# Minibinder design against a bacterial PadR-family regulator

The target is a bacterial transcription regulator PadR N-terminal domain-containing protein.

Target sequence: MTLRHSLLSVLTLGPAYGYQLHAEVVERTRRDAPLNVGQVYSTLDRLRRDGLVEDAGSTPDNLPLYQLTDAGTIEARMHLTEPDLADWHEMVERVLLAMSLPGNHLDTLLANYRMLWAPREGASAEIADPSGGAAQASAAHAQRLLRSAALAWLDSLPAIDPWPLRTDRRRRGRRAADTSAAAHGSSR

Starting binder sequence: GPELIRLMFRGDALLQRGASPEEMEAFYRELRAFIRDLEARARTDEEQRDVALAKHYLKWVKAEAAR

Predicted structure:
């Protein structure tokens, strides 16, 4: 999965700051791999240089806000509807991300993934050269199992309600963070 | 700016490997020094934005290390 495309997709919801985008990407893609905050800001800098993202002012706490340019909006819409290849991990993240966002792009995305995973008509397992060895046959079998699993998963998806950008949770506040929250939540 | 991004990568790496409190405190001192120096010399909007980001990162990384 590319972090670039995930950030662009979340920014279709409106202007956001880097820590917000970090939390939103993790939650909306359910990714297992850790996502560094430094990677998010480094990627936002690249997206700005590429003309896909621009500055959108600041929050009251002086955190920079980012927003999509017109070019960034086009690229985000293409990512949300037009997958390049049948890749299991990218599909899961992209579909979950699209399900979390408002709009009508999800049906197109699912249809395009079904086309990418569809079995080939006239698939010729019986014409495969067995002299290519057991490894080739095992690889072909693994691919057939993966294709079947992907199509079944696409048919099993629940309806969920998309959600807007959210602020970070305050679950950390019941110890040292409570003291820090009081300290920076006041003009004292 | 590239220096702040490198500091963020280092802070994230320290968190991921479960760095000792002594290592984390050394990092906080370095980040505070960076914030002081940048705040004193910041002229452009980008530099002033980096001051705000660095202050927020320091607060965030301390909270994460305390989890």
């Amino acid at each position: 999965m590319t972090l670039r495309h995930s950030l662009l997709s979340v920014l279709t919801l409106g202007p956001a700051y880097g820590y917000q985008l970090h939390a939103e990407v993790v939650e909306r893609t359910r990714r297992d791999a850790p996502l560094n905050v430094g990677q998010v800001y480094s990627t936002l800098d690249r997206l700005r240089r590429d003309g896909l993202v621009e500055d959108a002012g600041s929050t009251p706490d002086n955190l920079p806000l980012y927003q999509l340019t017109d070019a960034g909006t086009i690229e985000a819409r293409m990512h949300l509807t037009e997958p390049d290849l049948a890749d299991w991990h990218e599909m899961v993240e992209r579909v979950l991300l699209a399900m979390s966002l408002p709009g009508n792009h999800l049906d197109t995305l699912l249809a395009n993934y079904r086309m990418l995973w569809a079995p080939r008509e006239g698939a010729s397992a019986e014409i495969a050269d067995p002299s290519g060895g057991a490894a080739q046959a095992s690889a072909a079998h693994a691919q057939r199992l993966l294709r079947s699993a992907a199509l079944a998963w696409l048919d099993s998806l629940p309806a969920i309600d998309p959600w807007p950008l959210r602020t970070d949770r305050r679950r950390r506040g019941r110890r040292a963070a409570d003291t820090s929250a009081a300290a920076h939540g006041s003009s004292r | 700016g590239p220096e702040l991004i490198r500091l963020m990568f280092r802070g994230d790496a320290l968190l991921q490997r479960g760095a000792s409190p002594e290592e984390m405190e050394a990092f906080y001192r370095e980040l505070r020094a960076f914030i002081r120096d940048l705040e004193a010399r910041a002229r452009t909007d980008e530099e002033q934005r980096d001051v705000a980001l660095a202050k927020h990162y320091l607060k965030w990384v301390k909270a994460e290390a305390a989890r």

All structures and effects on binding described here are computed predictions, and none has been checked by experiment.

## 1. D12N

D12N, in the binder's first helix, ranks lower than the starting design, which remains the parent. Asparagine keeps roughly the size of aspartate but replaces its negative carboxylate with a neutral amide. This hints that the charge is useful, although the model places neither design reliably on the target, so no particular contact accounts for the loss.

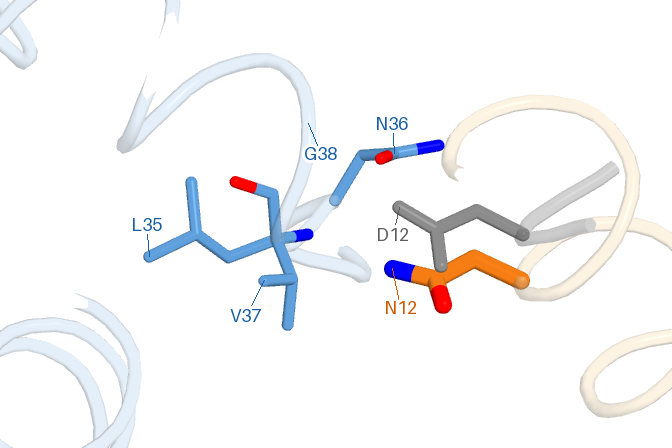
Binder change D12N, with the old side chain in gray, the new one in orange and target residues L35, N36, V37 and G38 in blue. Each close-up shows one of several predicted models, with close polar atoms joined by dashes; the description keeps to bonds found in a majority of the models.

## 2. F9Y

F9Y is predicted to be neutral and is not kept. The change adds a hydroxyl to an aromatic ring in the binder's first helix, allowing the side chain to form hydrogen bonds. The binding mode is uncertain with either ring, so no partner can be assigned to the new group.

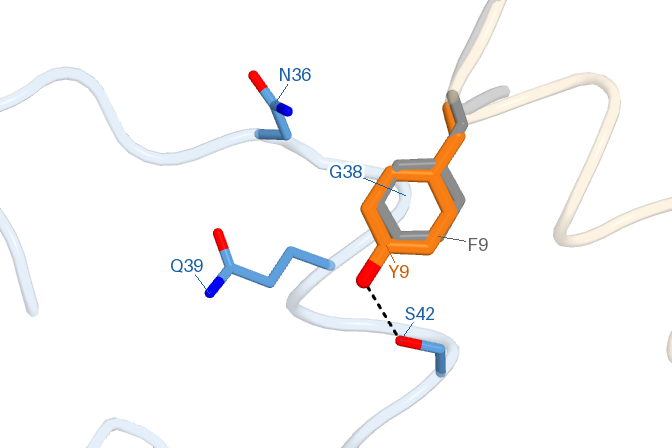
Binder change F9Y, with target residues N36, G38, Q39 and S42.

## 3. H56R

H56R comes out behind in the prediction, and the parent stays. A compact imidazole ring in the binder's third helix gives way to a long, positively charged side chain. Losing the ring or gaining the charge could be responsible, but neither complex is modeled well enough to tell.

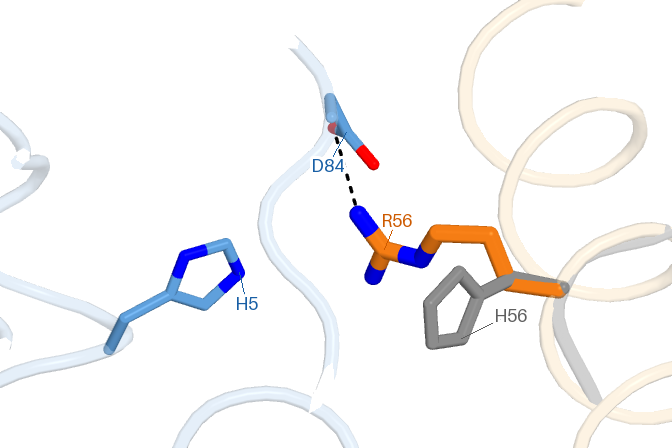
Binder change H56R, with the old binder laid onto the new pose and target residues H5 and D84 shown.

## 4. R49H

The R49H variant ranks about level with the parent and is set aside. Histidine shortens this side chain in the binder's third helix and removes most of its positive charge. The binder's position on the target remains unresolved.

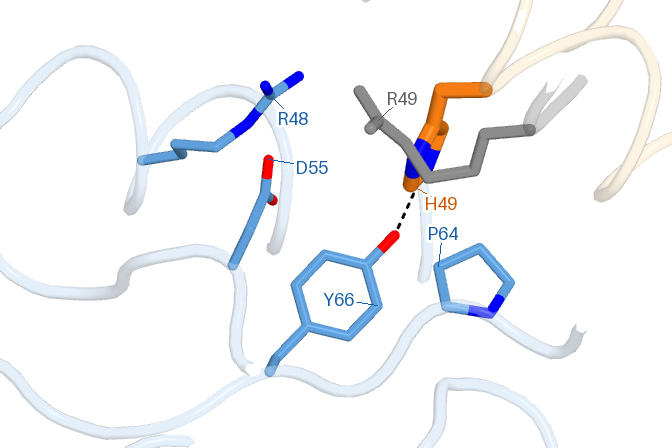
Binder change R49H, with target residues R48, D55, P64 and Y66.

## 5. D12K

D12K is predicted to diminish binding, so the binder keeps D12. Lysine reverses the charge and lengthens the side chain. There are no dependable contacts to compare, but together with D12N the result suggests a preference for something aspartate supplies.

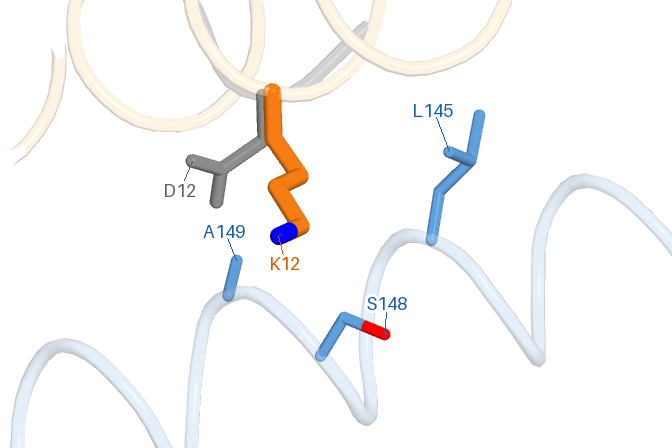
Binder change D12K, with the old binder superimposed on the new pose and target residues L145, S148 and A149 shown.

## 6. L53M

By the model, L53M is about as likely to bind as the parent, and it is not adopted. Methionine keeps this position in the binder's third helix hydrophobic while trading leucine's branched end for a longer, more flexible chain. Neither residue yields a well-defined complex.

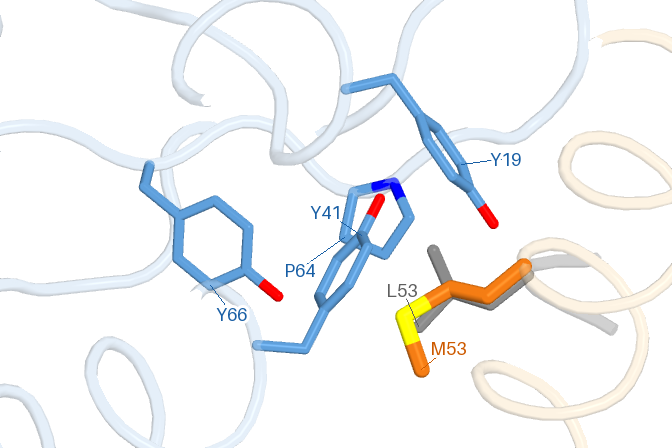
Binder change L53M, with target residues Y19, Y41, P64 and Y66.

## 7. R67Q

R67Q leaves predicted binding essentially unchanged, and the parent stands. The binder's last residue, just beyond the third helix, loses its side-chain charge but stays polar. Docking is uncertain before and after, with no sign that this charge matters.

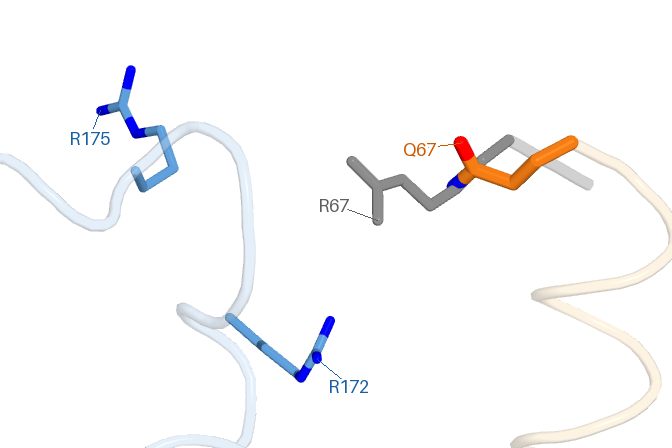
Binder change R67Q, with target residues R172 and R175.

## 8. Q16S

Q16S comes out even with the parent in the prediction and is not carried forward. Serine puts a short hydroxyl side chain in place of a longer amide in the binder's first helix. The model finds no convincing placement with either polar residue.

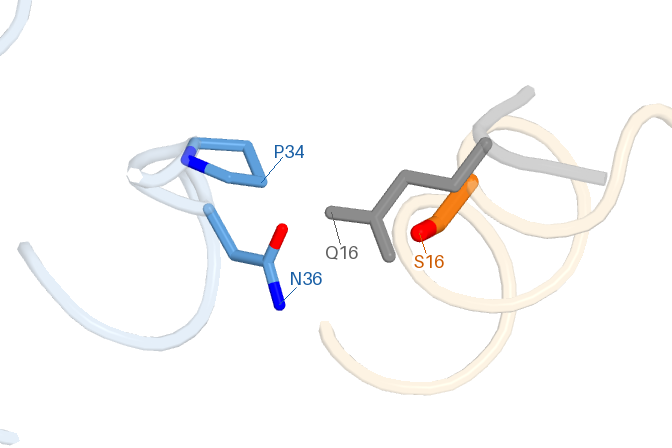
Binder change Q16S, with target residues P34 and N36.

## 9. A66E

The predicted effect of A66E is neutral, so alanine stays. Glutamate adds a negative charge at the end of the binder's third helix. As with the neighboring R67Q, making this end of the binder more negative does not settle where it sits on the target.

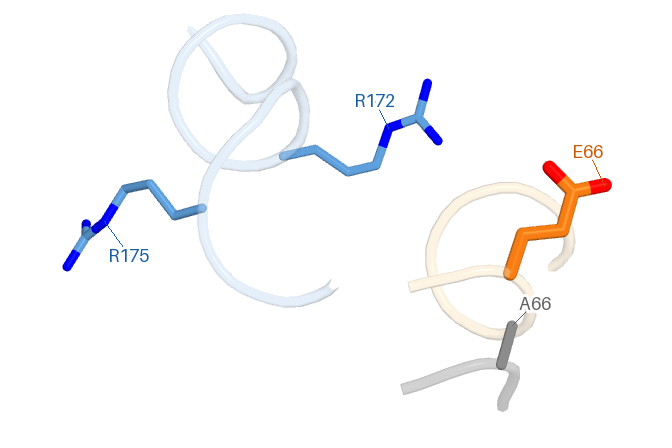
Binder change A66E, with target residues R172 and R175.

## 10. D12R

D12R is predicted to be deleterious and is dropped. Like lysine, arginine puts a long, positive side chain where the binder had a short, negative one. The complex is again too uncertain to explain the result, but an amide and both basic replacements now rank below aspartate.

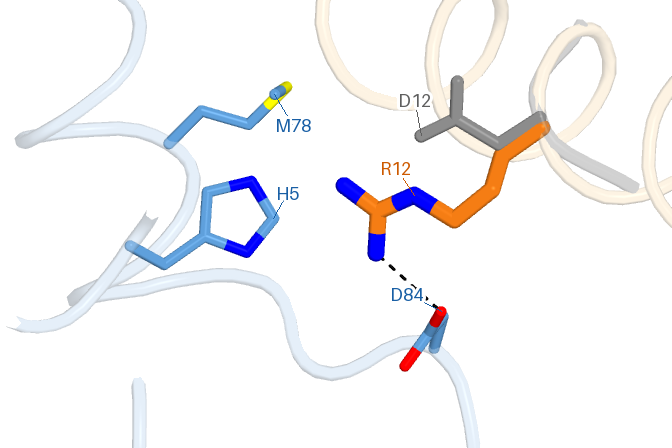
Binder change D12R, with the old binder laid onto the new pose and target residues H5, M78 and D84 shown.

## 11. L53V

L53V is predicted to boost binding and becomes the new parent. Whereas the leucine design had no reliable placement, this variant docks in a defined way, with binder V53 resting against target Y41 and P64. In the same arrangement, binder D12 hydrogen-bonds to the target backbone at G38 and Q39.

The target's tyrosine and proline rings offer a largely nonpolar surface. Leucine and methionine are also hydrophobic, so valine's advantage probably lies in its shape: a shorter side chain may let the third helix approach more closely.

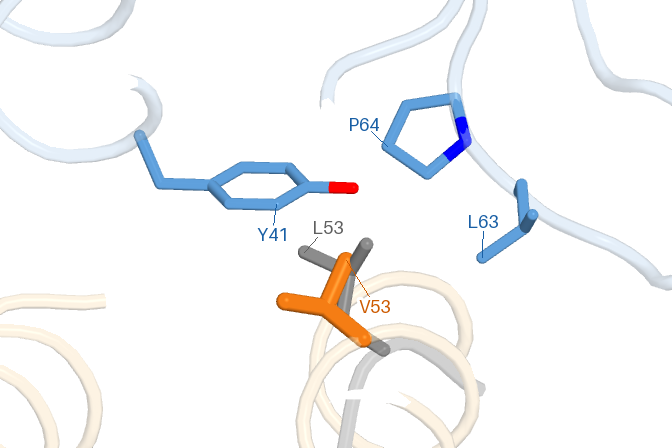
Binder change L53V, with target residues Y41, L63 and P64.

## 12. A52I

A52I ranks about the same as the new parent and is not kept. In the binder's third helix, isoleucine touches target N62 and L63 just as alanine did, so the extra bulk finds no new partner.

The binder does shift. Its F9 leaves target S42 for N36, G38 and Q39, and its D12 loses the hydrogen bonds to the target backbone at G38 and Q39. These gains and losses may roughly cancel.

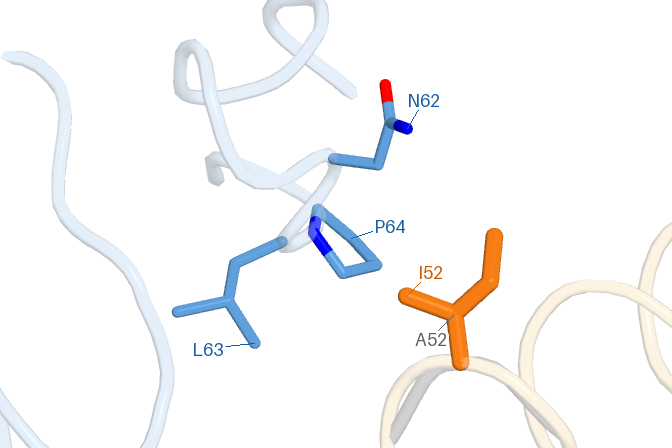
Binder change A52I, with the old binder superimposed on the new pose and target residues N62, L63 and P64 shown.

## 13. Q16N

Q16N is predicted to be neutral, and the parent keeps glutamine. Binder Q16 only grazes target N36 and Q39, whereas the shorter N16 forms a hydrogen bond to target N36. Polar groups must give up bonds to water in order to pair with each other, which may be why the new contact brings no clear gain.

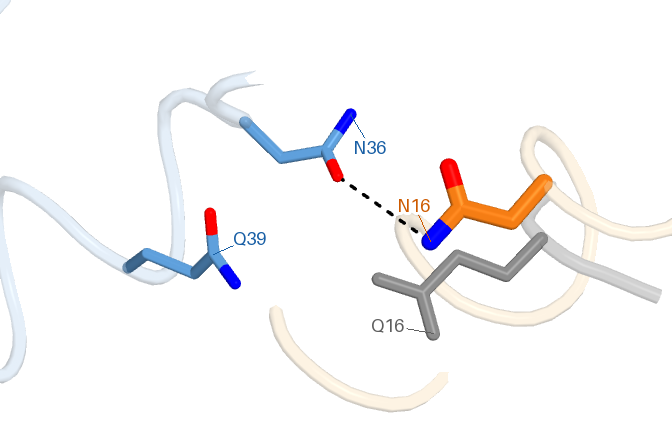
Binder change Q16N, with target residues N36 and Q39.

## 14. D12I

D12I is far less likely to bind, by the model, and is discarded. In the parent, binder D12 lies against target N36 and hydrogen-bonds to the backbone of target G38 and Q39. With isoleucine, the binder no longer has a reliable position at all.

Those target residues lie at the start of a helix, where exposed backbone NH groups suit a carboxylate. Isoleucine's side chain cannot accept hydrogen bonds and would probably cover these groups without satisfying them.

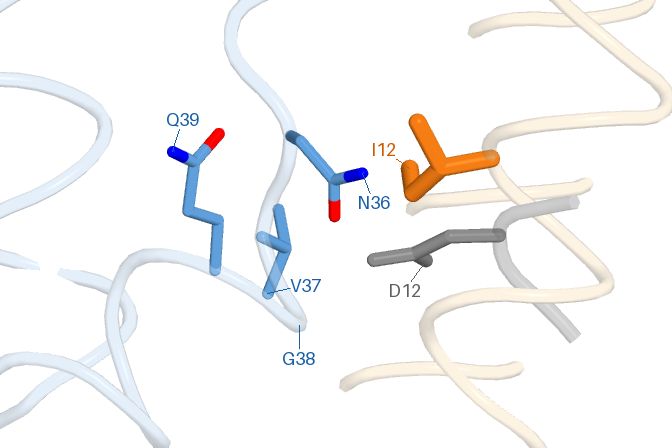
Binder change D12I, with target residues N36, V37, G38 and Q39.

## 15. V53D

V53D comes out far behind in the prediction, so valine stays. The packing of binder V53 against target Y41 and P64 is lost along with the defined binding mode. Aspartate is close to valine in size, so the likely problem is the cost of burying a charge against nonpolar rings. Taken with leucine and methionine, this suggests that the position needs a side chain that is both compact and hydrophobic.

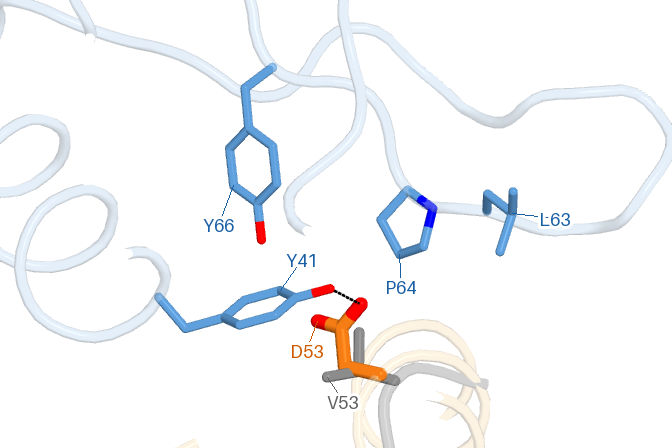
Binder change V53D, with target residues Y41, L63, P64 and Y66.

## 16. Y57H

Y57H ranks far higher and joins L53V in the parent. In the binder's third helix, Y57 leaned on target V37 and used its own backbone to hydrogen-bond to target Y19. H57 both packs against Y19 and hydrogen-bonds to it through the side chain. The smaller imidazole ring, which can donate or accept a hydrogen bond, appears well matched to this tyrosine.

The first helix adjusts too: binder F9 moves from target S42 to N36, G38 and Q39, and binder D12 loses its bonds to the target backbone at G38 and Q39. A52I caused the same exchange without a benefit, which points to the new pairing with Y19 as the likelier source of the gain.

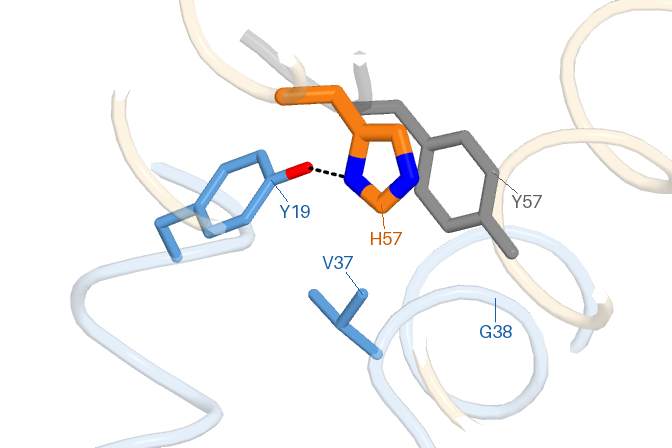
Binder change Y57H, with target residues Y19, V37 and G38.

## 17. F9Y

On the L53V+Y57H parent, F9Y is predicted to be beneficial and is carried forward. Binder Y9 keeps phenylalanine's packing against target N36, G38 and Q39. Its hydroxyl adds a hydrogen bond to target S42, and its backbone now bonds to target N36.

The same change was neutral in the starting design. A plausible reading is that the hydroxyl helps only once the rest of the interface holds the ring within reach of a partner, so a neutral change can be worth revisiting after the binding mode settles.

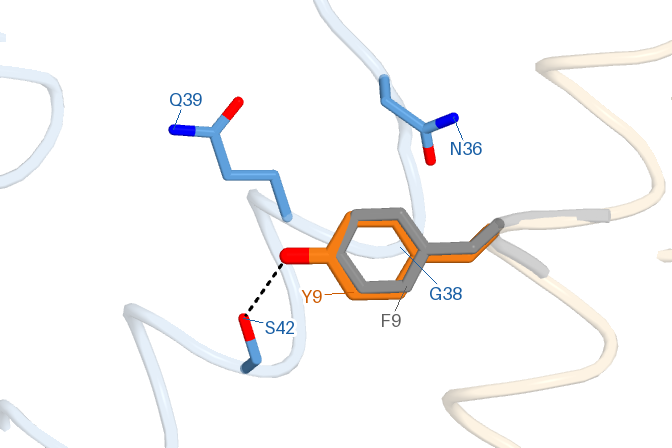
Binder change F9Y, with target residues N36, G38, Q39 and S42.

## 18. D12E

D12E is predicted to diminish binding sharply, and the parent is retained. Here binder D12 packs against target N36 and V37 and hydrogen-bonds to the V37 backbone. Glutamate keeps that bond and the N36 contact but loses the packing on V37. Elsewhere, binder Y9 loses its hydrogen bond to target S42, while binder R49 gains a salt bridge to target D55 but also comes close to the positive target R48.

Since the charge at position 12 is unchanged, length is the probable cause. Fitting an extra methylene against the same stretch of backbone may disturb contacts across the interface.

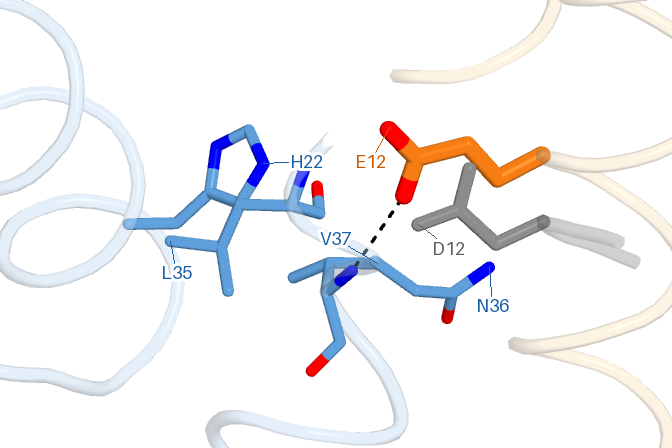
Binder change D12E, with target residues H22, L35, N36 and V37.

## Final design

The best design overall is F9Y+L53V+Y57H. It ranks far higher than the starting design, and its interface is predicted with confidence.

Final binder sequence: GPELIRLMYRGDALLQRGASPEEMEAFYRELRAFIRDLEARARTDEEQRDVAVAKHHLKWVKAEAAR

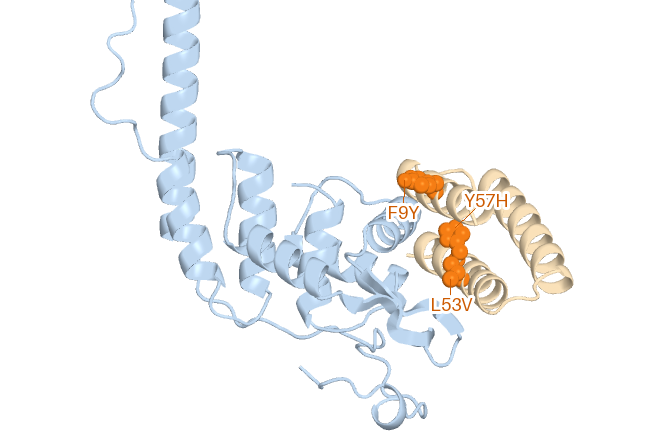
The whole final complex, with the target in pale blue, the binder in pale orange and the side chains changed by F9Y+L53V+Y57H as orange spheres.

## What the target wants from a binder

The predictions favor a binder that engages the target with its first and third helices. On the first, position 12 does best with aspartate, a short, negative hydrogen-bond acceptor facing the target backbone around V37. Position 9 favors tyrosine once the binder is seated, with its ring against target N36, G38 and Q39 and its hydroxyl reaching S42. On the third helix, position 53 favors a compact hydrophobic residue, valine, against target Y41, L63 and P64. Position 57 favors histidine, which both packs against and hydrogen-bonds to target Y19.

Other modeled contacts surround these positions. Binder I5 meets target S42, binder M8 meets target Y41, and binder W60 covers target Y19 and V37, though none of these was varied. Binder H56 lies against target Y19 and L63. Binder Q16, R49 and A52 touch target P34, P64 and N62, respectively, and the changes tried there made little difference in earlier parents.

The predictions argue against replacing binder D12, even with the similar asparagine or glutamate. They also disfavor a negative charge or a longer hydrophobic chain at position 53, the bulkier tyrosine at 57 and, on the less certain evidence of the starting design, arginine at 56.